# Nanobody mutations against Coiled-coil domain-containing protein 25

The target was Coiled-coil domain-containing protein 25.

Target sequence: MVFYFTSSSVNSSAYTIYMGKDKYENEDLIKYGWPEDIWFHVDKLSSAHVYLRLHKGEKIEDIPKEVLMDCAHLVKANSIQGCKMNNVNVVYTPWSNLKKTADMDVGQIGFHRQKDVKIVTVEKKVNEILNRLEKTKMERFPDLEAEKECRDHEERNEKKAQIQEMKRREKEEMKKKREMDELRSYSSLMKVENMSSNQDGNDSDEFM

Starting nanobody, numbered sequentially along the chain: EVQLVESGGGLVQAGGSLRLSCVASGIIFSGLILAWYRQPPGNERDWVATIFDGQIRYADSVKGRFTVSRDNAKNTLYLQMNSLEPEDTATYYCWDVINTIWGQGTLVTVSS

All structures and changes in binding described here were predicted by computer, and none was measured at the bench.

## Candidate 1: F52R

F52R left the binder's predicted hold on the target far looser than that of the starting design, the first template. In CDR2, F52 had rested against target R140, whereas the mutant could not be placed reliably. Arginine removed an aromatic face and would have brought like charges together, either of which could explain the loss.

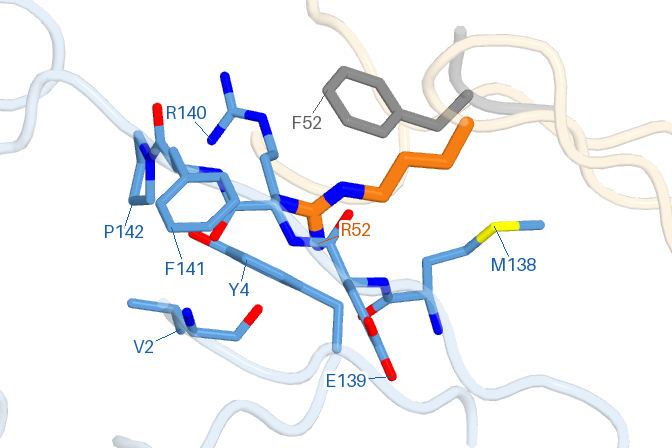
F52R overlaid on the earlier pose near target M138, E139 and R140, with the old side chain gray, the new one orange and target residues blue. Only one of the repeated predictions is pictured each time, with dashes for its possible hydrogen bonds; the discussion ignores those that don't recur across predictions.

## Candidate 2: G31S

G31S was examined next, and predicted binding was greatly diminished by it. The backbone of G31, in CDR1, had hydrogen-bonded to target R140. With serine, no dependable binding mode emerged. Serine can make the same backbone bond, so the contacts did not explain the loss.

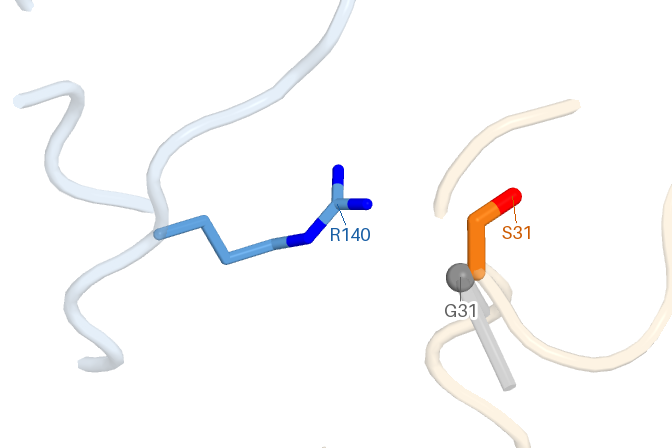
G31S beside target R140.

## Candidate 3: F52W

For the F52W variant, the predicted affinity improved, and it became the template. Where phenylalanine had leaned on target R140, tryptophan lay against M138 and hydrogen-bonded to the backbone of E139. The indole probably suited this exposed strand because it combines a broad ring with an NH donor.

Elsewhere, binder V2 reached target E154 and binder R57 gained a bond to the target's K135 backbone. Binder Y37, E44 and T50 lost touch with target A14, V10 and M138, respectively.

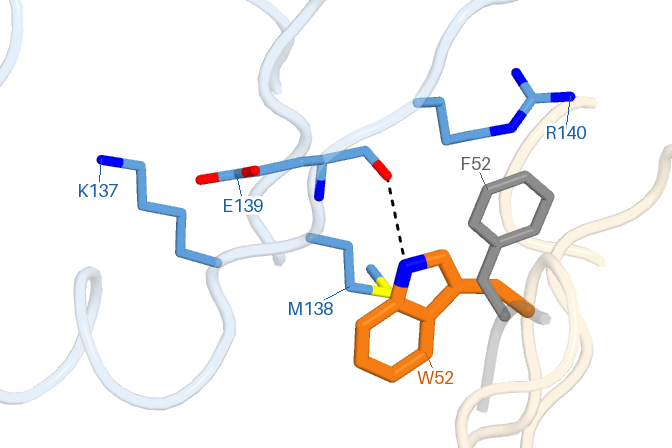
F52W with target K137, M138, E139 and R140.

## Candidate 4: R57D

R57D rendered the binder far less potent at binding than the template, by prediction. R57, in CDR2, had hydrogen-bonded to the backbone of target K135 and K137, and the aspartate variant's placement was uncertain. An acid might seem a natural partner for lysines, but these bonds involved their main chain, and aspartate is short and cannot donate to carbonyl oxygens.

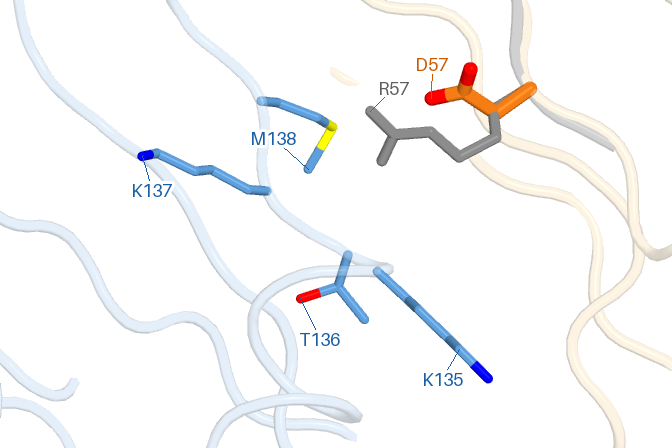
R57D superimposed on the earlier pose beside target K135 to M138.

## Candidate 5: W95I/N99Y

The W95I/N99Y variant was predicted to bind much less strongly than the template. In CDR3, W95 had covered target A14, while isoleucine found no lasting partner. N99 had only grazed target W34, and tyrosine settled against both W34 and C150. Losing the large ring may have outweighed that gain, although the two mutations were not separated.

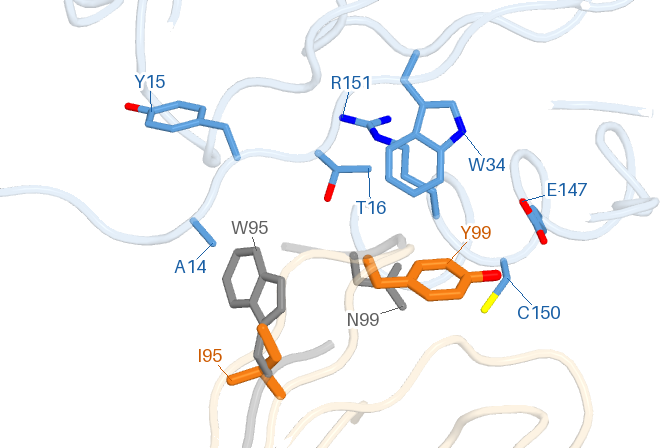
W95I/N99Y with target A14, Y15, T16, W34 and C150.

## Candidate 6: R57Q/V97A

The binding outlook for R57Q/V97A was strongly negative, and the model offered no trustworthy complex. In the template, R57 bonded to the backbone of target K135 and K137, while V97, in CDR3, lay against target T16 and hydrogen-bonded to it through its own backbone. Both side chains were shortened at once, so this candidate alone could not apportion the damage.

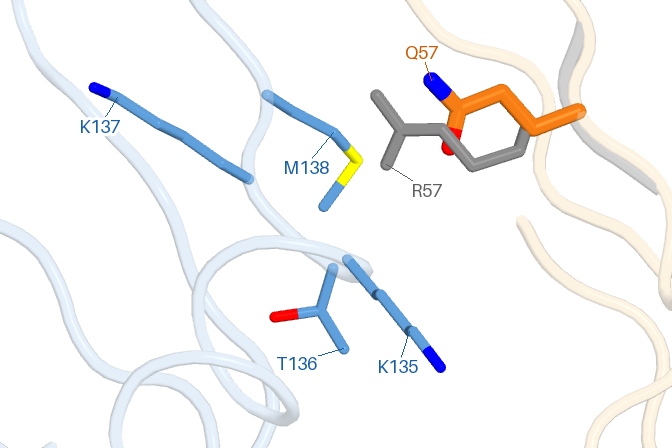
R57Q laid onto the earlier pose near target K135 to M138.

## Candidate 7: I33L

I33L left the modelled grip on the target far looser than the template's. I33, in CDR1, had nestled among target Y4, M138 and R140, but the leucine variant had no well-defined position. The two residues are about equal in size and hydrophobicity, which suggested that isoleucine's branch near the backbone mattered, for fit or for local conformation.

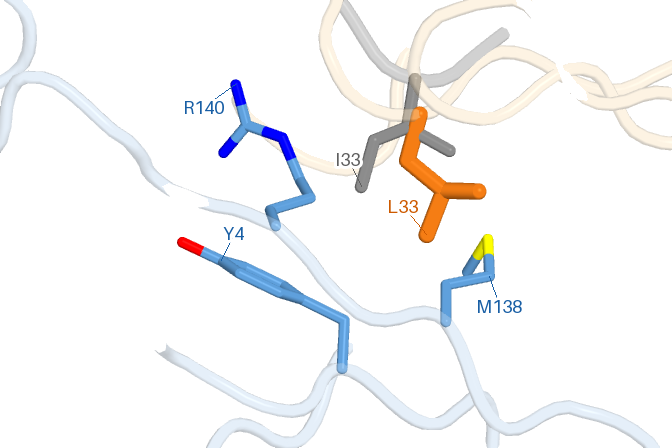
I33L overlaid on the earlier pose among target Y4, M138 and R140.

## Candidate 8: R57N/N99H

When R57N/N99H was examined, predicted binding was sharply diminished. The template's bonds from R57 to the backbone of target K135 and K137, and its glancing contact between N99 and target W34, gave way to an uncertain arrangement. Asparagine's short reach was a plausible cause, given the aspartate result, but the histidine may have contributed.

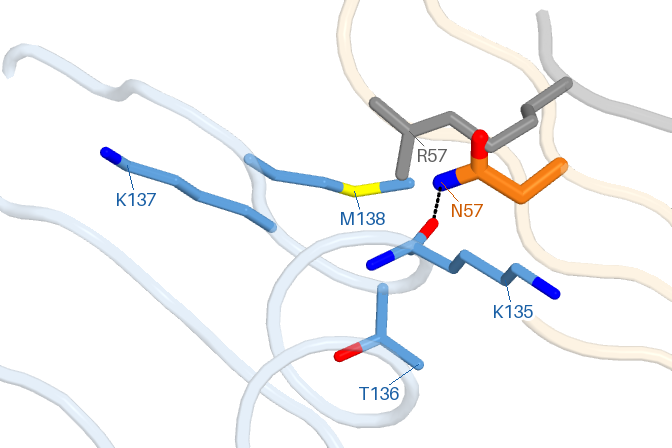
R57N beside target K135, T136, K137 and M138.

## Candidate 9: D53Y/W95Y

For D53Y/W95Y, the computed affinity declined steeply, and no convincing complex formed. Binder D53, in CDR2, had only skirted target E139, R140 and F141, while W95 had covered target A14. This was another loss involving W95, hinting that a smaller ring could not stand in for it. Replacing an acid near R140 with a bulky residue was also a possible cause.

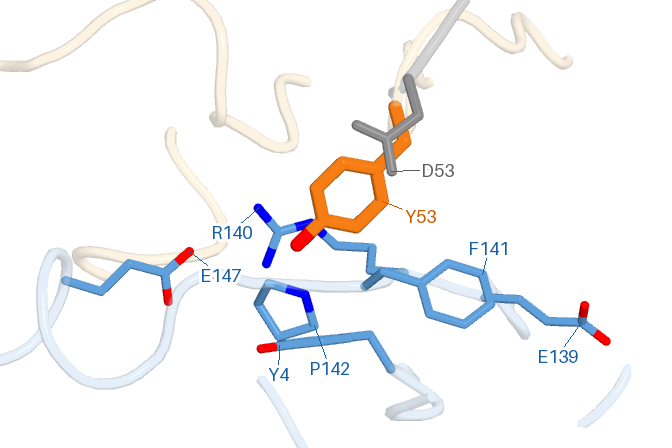
D53Y superimposed on the earlier pose near target E139, R140 and F141.

## Candidate 10: G26F

G26F made the binder neither noticeably more nor less potent in the prediction, and it was not kept. Glycine and phenylalanine alike only brushed target E154. This CDR1 position seemed to sit at the rim of the interface, where a ring could be accommodated but found little to bury.

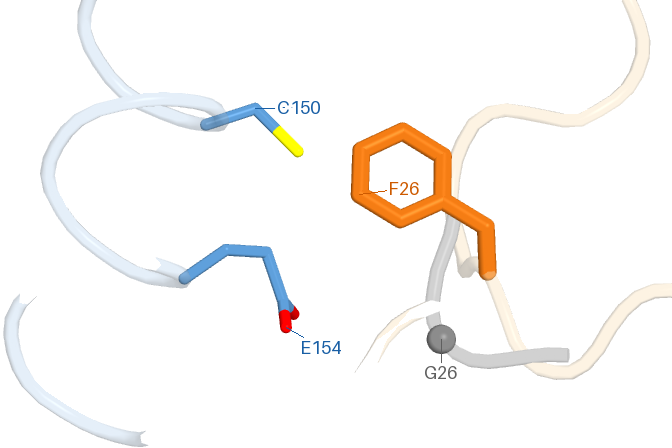
G26F near target C150 and E154.

## Candidate 11: R57Q

The variant carrying R57Q alone was expected to bind far less strongly than the template. With arginine's bonds to the backbone of target K135 and K137 removed, the binder could not be positioned with any certainty. Glutamine can donate hydrogen bonds, but it probably lacked the reach and spread of donors that a guanidinium provides. This mutation was enough to account for the loss in candidate 6.

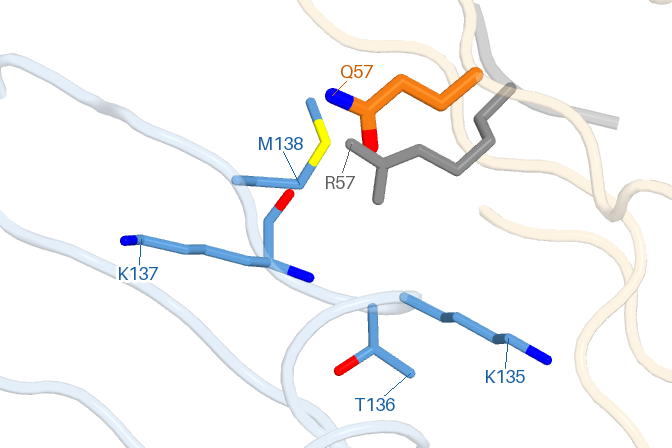
R57Q with target K135, T136, K137 and M138.

## Candidate 12: G31F/I98L

The predicted binding outlook for G31F/I98L was roughly neutral, so the template stayed. F31 lost glycine's backbone bond to target R140 and made only marginal contact with R140 and E147. In CDR3, L98 kept its backbone bond to target R53 but leaned on Y4 instead of R140 and E147.

Binder W52 regained contact with target R140, binder D53 formed a salt bridge to that arginine, and binder I28 reached target C150, while binder I33 left target Y4. These exchanges may have cancelled out. The tolerance of phenylalanine here argued against simple crowding as the explanation for G31S.

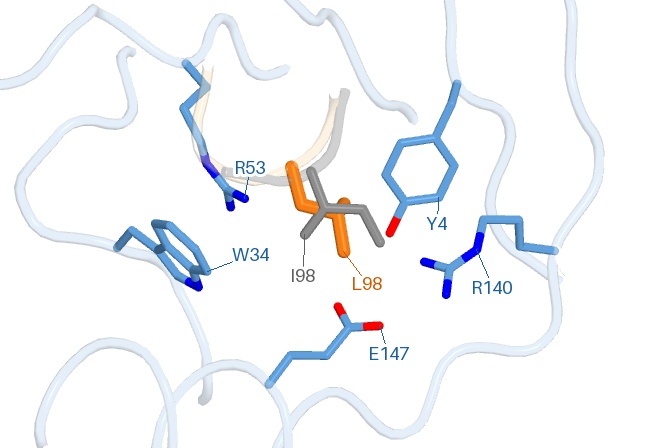
I98L among target Y4, W34, R53, R140 and E147.

## Candidate 13: T100Q

T100Q tightened the predicted hold on the target and was carried into the template alongside F52W. Threonine at this CDR3 position had simply rested on target R53. Glutamine lay along T16, R53 and H55, hydrogen-bonding to the backbone of T16, R53 and L54 and to the T16 side chain. Its extra length, tipped with an amide that both donates and accepts, apparently reached polar groups that threonine could not.

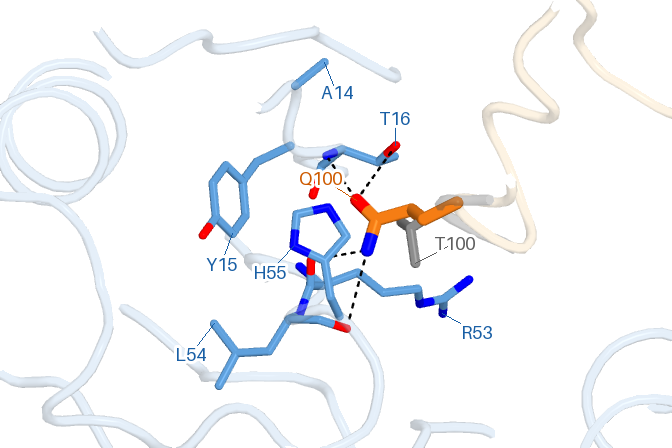
T100Q with target T16, R53, L54 and H55.

## Candidate 14: R57Y/N99K

Here R57Y/N99K was examined, and modelled binding was diminished relative to the new template. R57 had by then been bonding to the backbone of target K135, T136 and K137, whereas tyrosine merely lay against M138. K99 turned a faint contact with target W34 into a firmer one and formed a salt bridge with E154.

Binder W52, W95 and W102 gained contacts with target Y4, Y15 and H55, respectively. Binder E1 and G31 lost their bonds to target E154 and R140, and binder I33 slipped off target Y4. Losing the arginine was the likeliest cause of the decline, though it was not isolated.

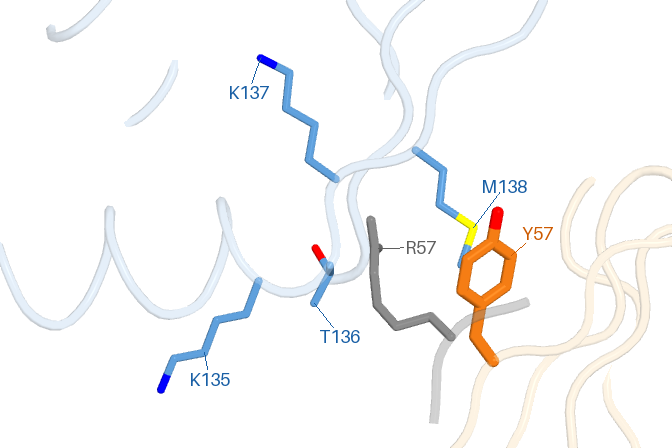
R57Y beside target K135, T136, K137 and M138.

## Candidate 15: R57Q

For R57Q on the template containing Q100, the predicted affinity declined. Glutamine only skimmed target K135 and K137, without arginine's bonds to the backbone from K135 to K137. The penalty was milder than in candidate 11, perhaps because Q100 helped hold the complex together at another site.

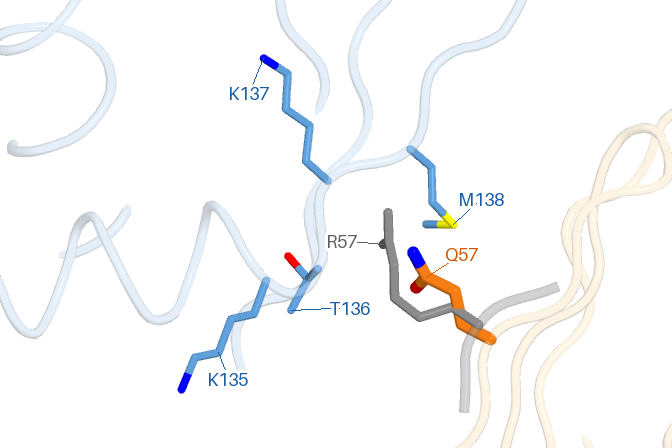
R57Q near target K135, T136, K137 and M138.

## Candidate 16: I28P/Q100V

I28P/Q100V rendered the binder more potent in predicted binding and became the template. Neither isoleucine nor proline at CDR1 position 28 made sustained contact with the target. V100 gave up glutamine's hydrogen bonds and its contact with target T16, but still rested on R53 and H55. Binder W95 gained target Y15, while binder E1 and I98 lost target E154 and W34, respectively.

The contacts did not readily explain the gain. Proline may have stiffened CDR1, or valine may have favored an extended CDR3 backbone, but neither mutation was tested alone.

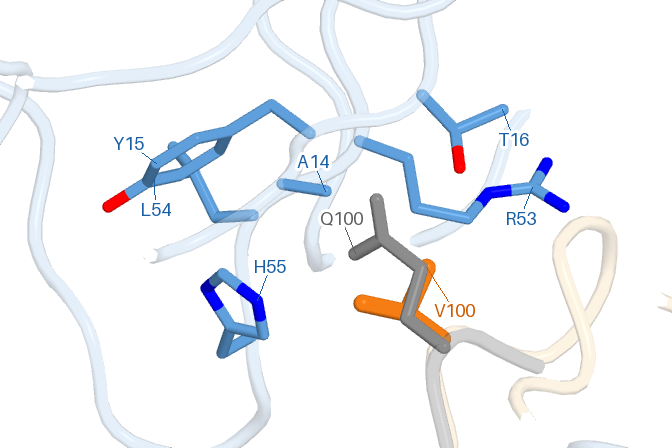
Q100V with target T16, R53, L54 and H55.

## Candidate 17: V97A

The V97A variant was predicted to bind far less strongly than the template. V97 had pressed against target T16 and bonded to it through the main chain, and with alanine the binding mode became doubtful. Alanine retains the backbone groups, so valine's branched side chain probably supplied needed packing or held the main chain in register.

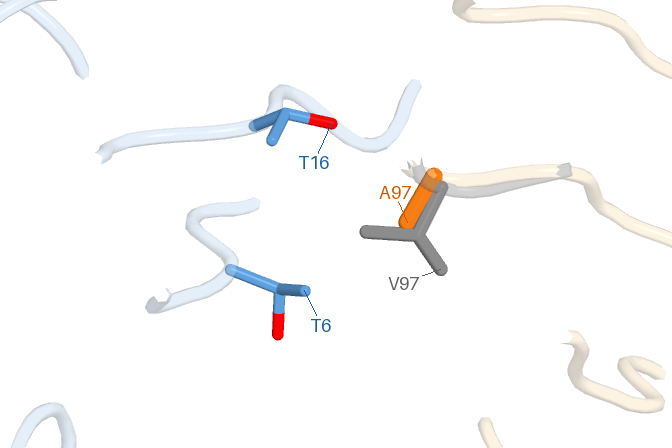
V97A laid onto the earlier pose near target T6 and T16.

## What the target wants from a binder

The best design was candidate 16, which carried I28P, F52W and T100V relative to the start. It was predicted to bind far better than the starting nanobody, with a confidently modelled interface.

Final sequence: EVQLVESGGGLVQAGGSLRLSCVASGIPFSGLILAWYRQPPGNERDWVATIWDGQIRYADSVKGRFTVSRDNAKNTLYLQMNSLEPEDTATYYCWDVINVIWGQGTLVTVSS

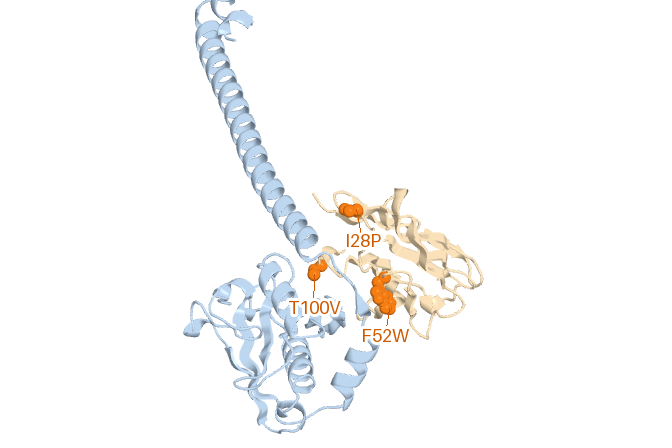
The final complex, with the target pale blue, the binder pale orange and side chains that differ from the start as orange spheres.

Along the target stretch from K135 to R140, the predictions favored side chains that could bond to exposed backbone or cover M138. Binder position 57 wanted arginine's long donor group, position 52 did best with tryptophan, and position 33 wanted isoleucine among target Y4, M138 and R140.

On the CDR3 side, they favored valine at binder position 97 against target T16 and, less conclusively, tryptophan at 95 over target T6, A14 and Y15. Both isoleucine and leucine at 98 kept a backbone bond to target R53. Position 100, beside target R53 and H55, did well with glutamine, and better with valine when P28 accompanied it.

The predictions argued against replacing R57, shrinking V97, swapping I33 for leucine, or placing arginine at 52 or serine at 31. Added bulk at the rim, as at position 26, brought no expected benefit, and new contacts at 99 did not rescue variants that had also lost W95 or R57.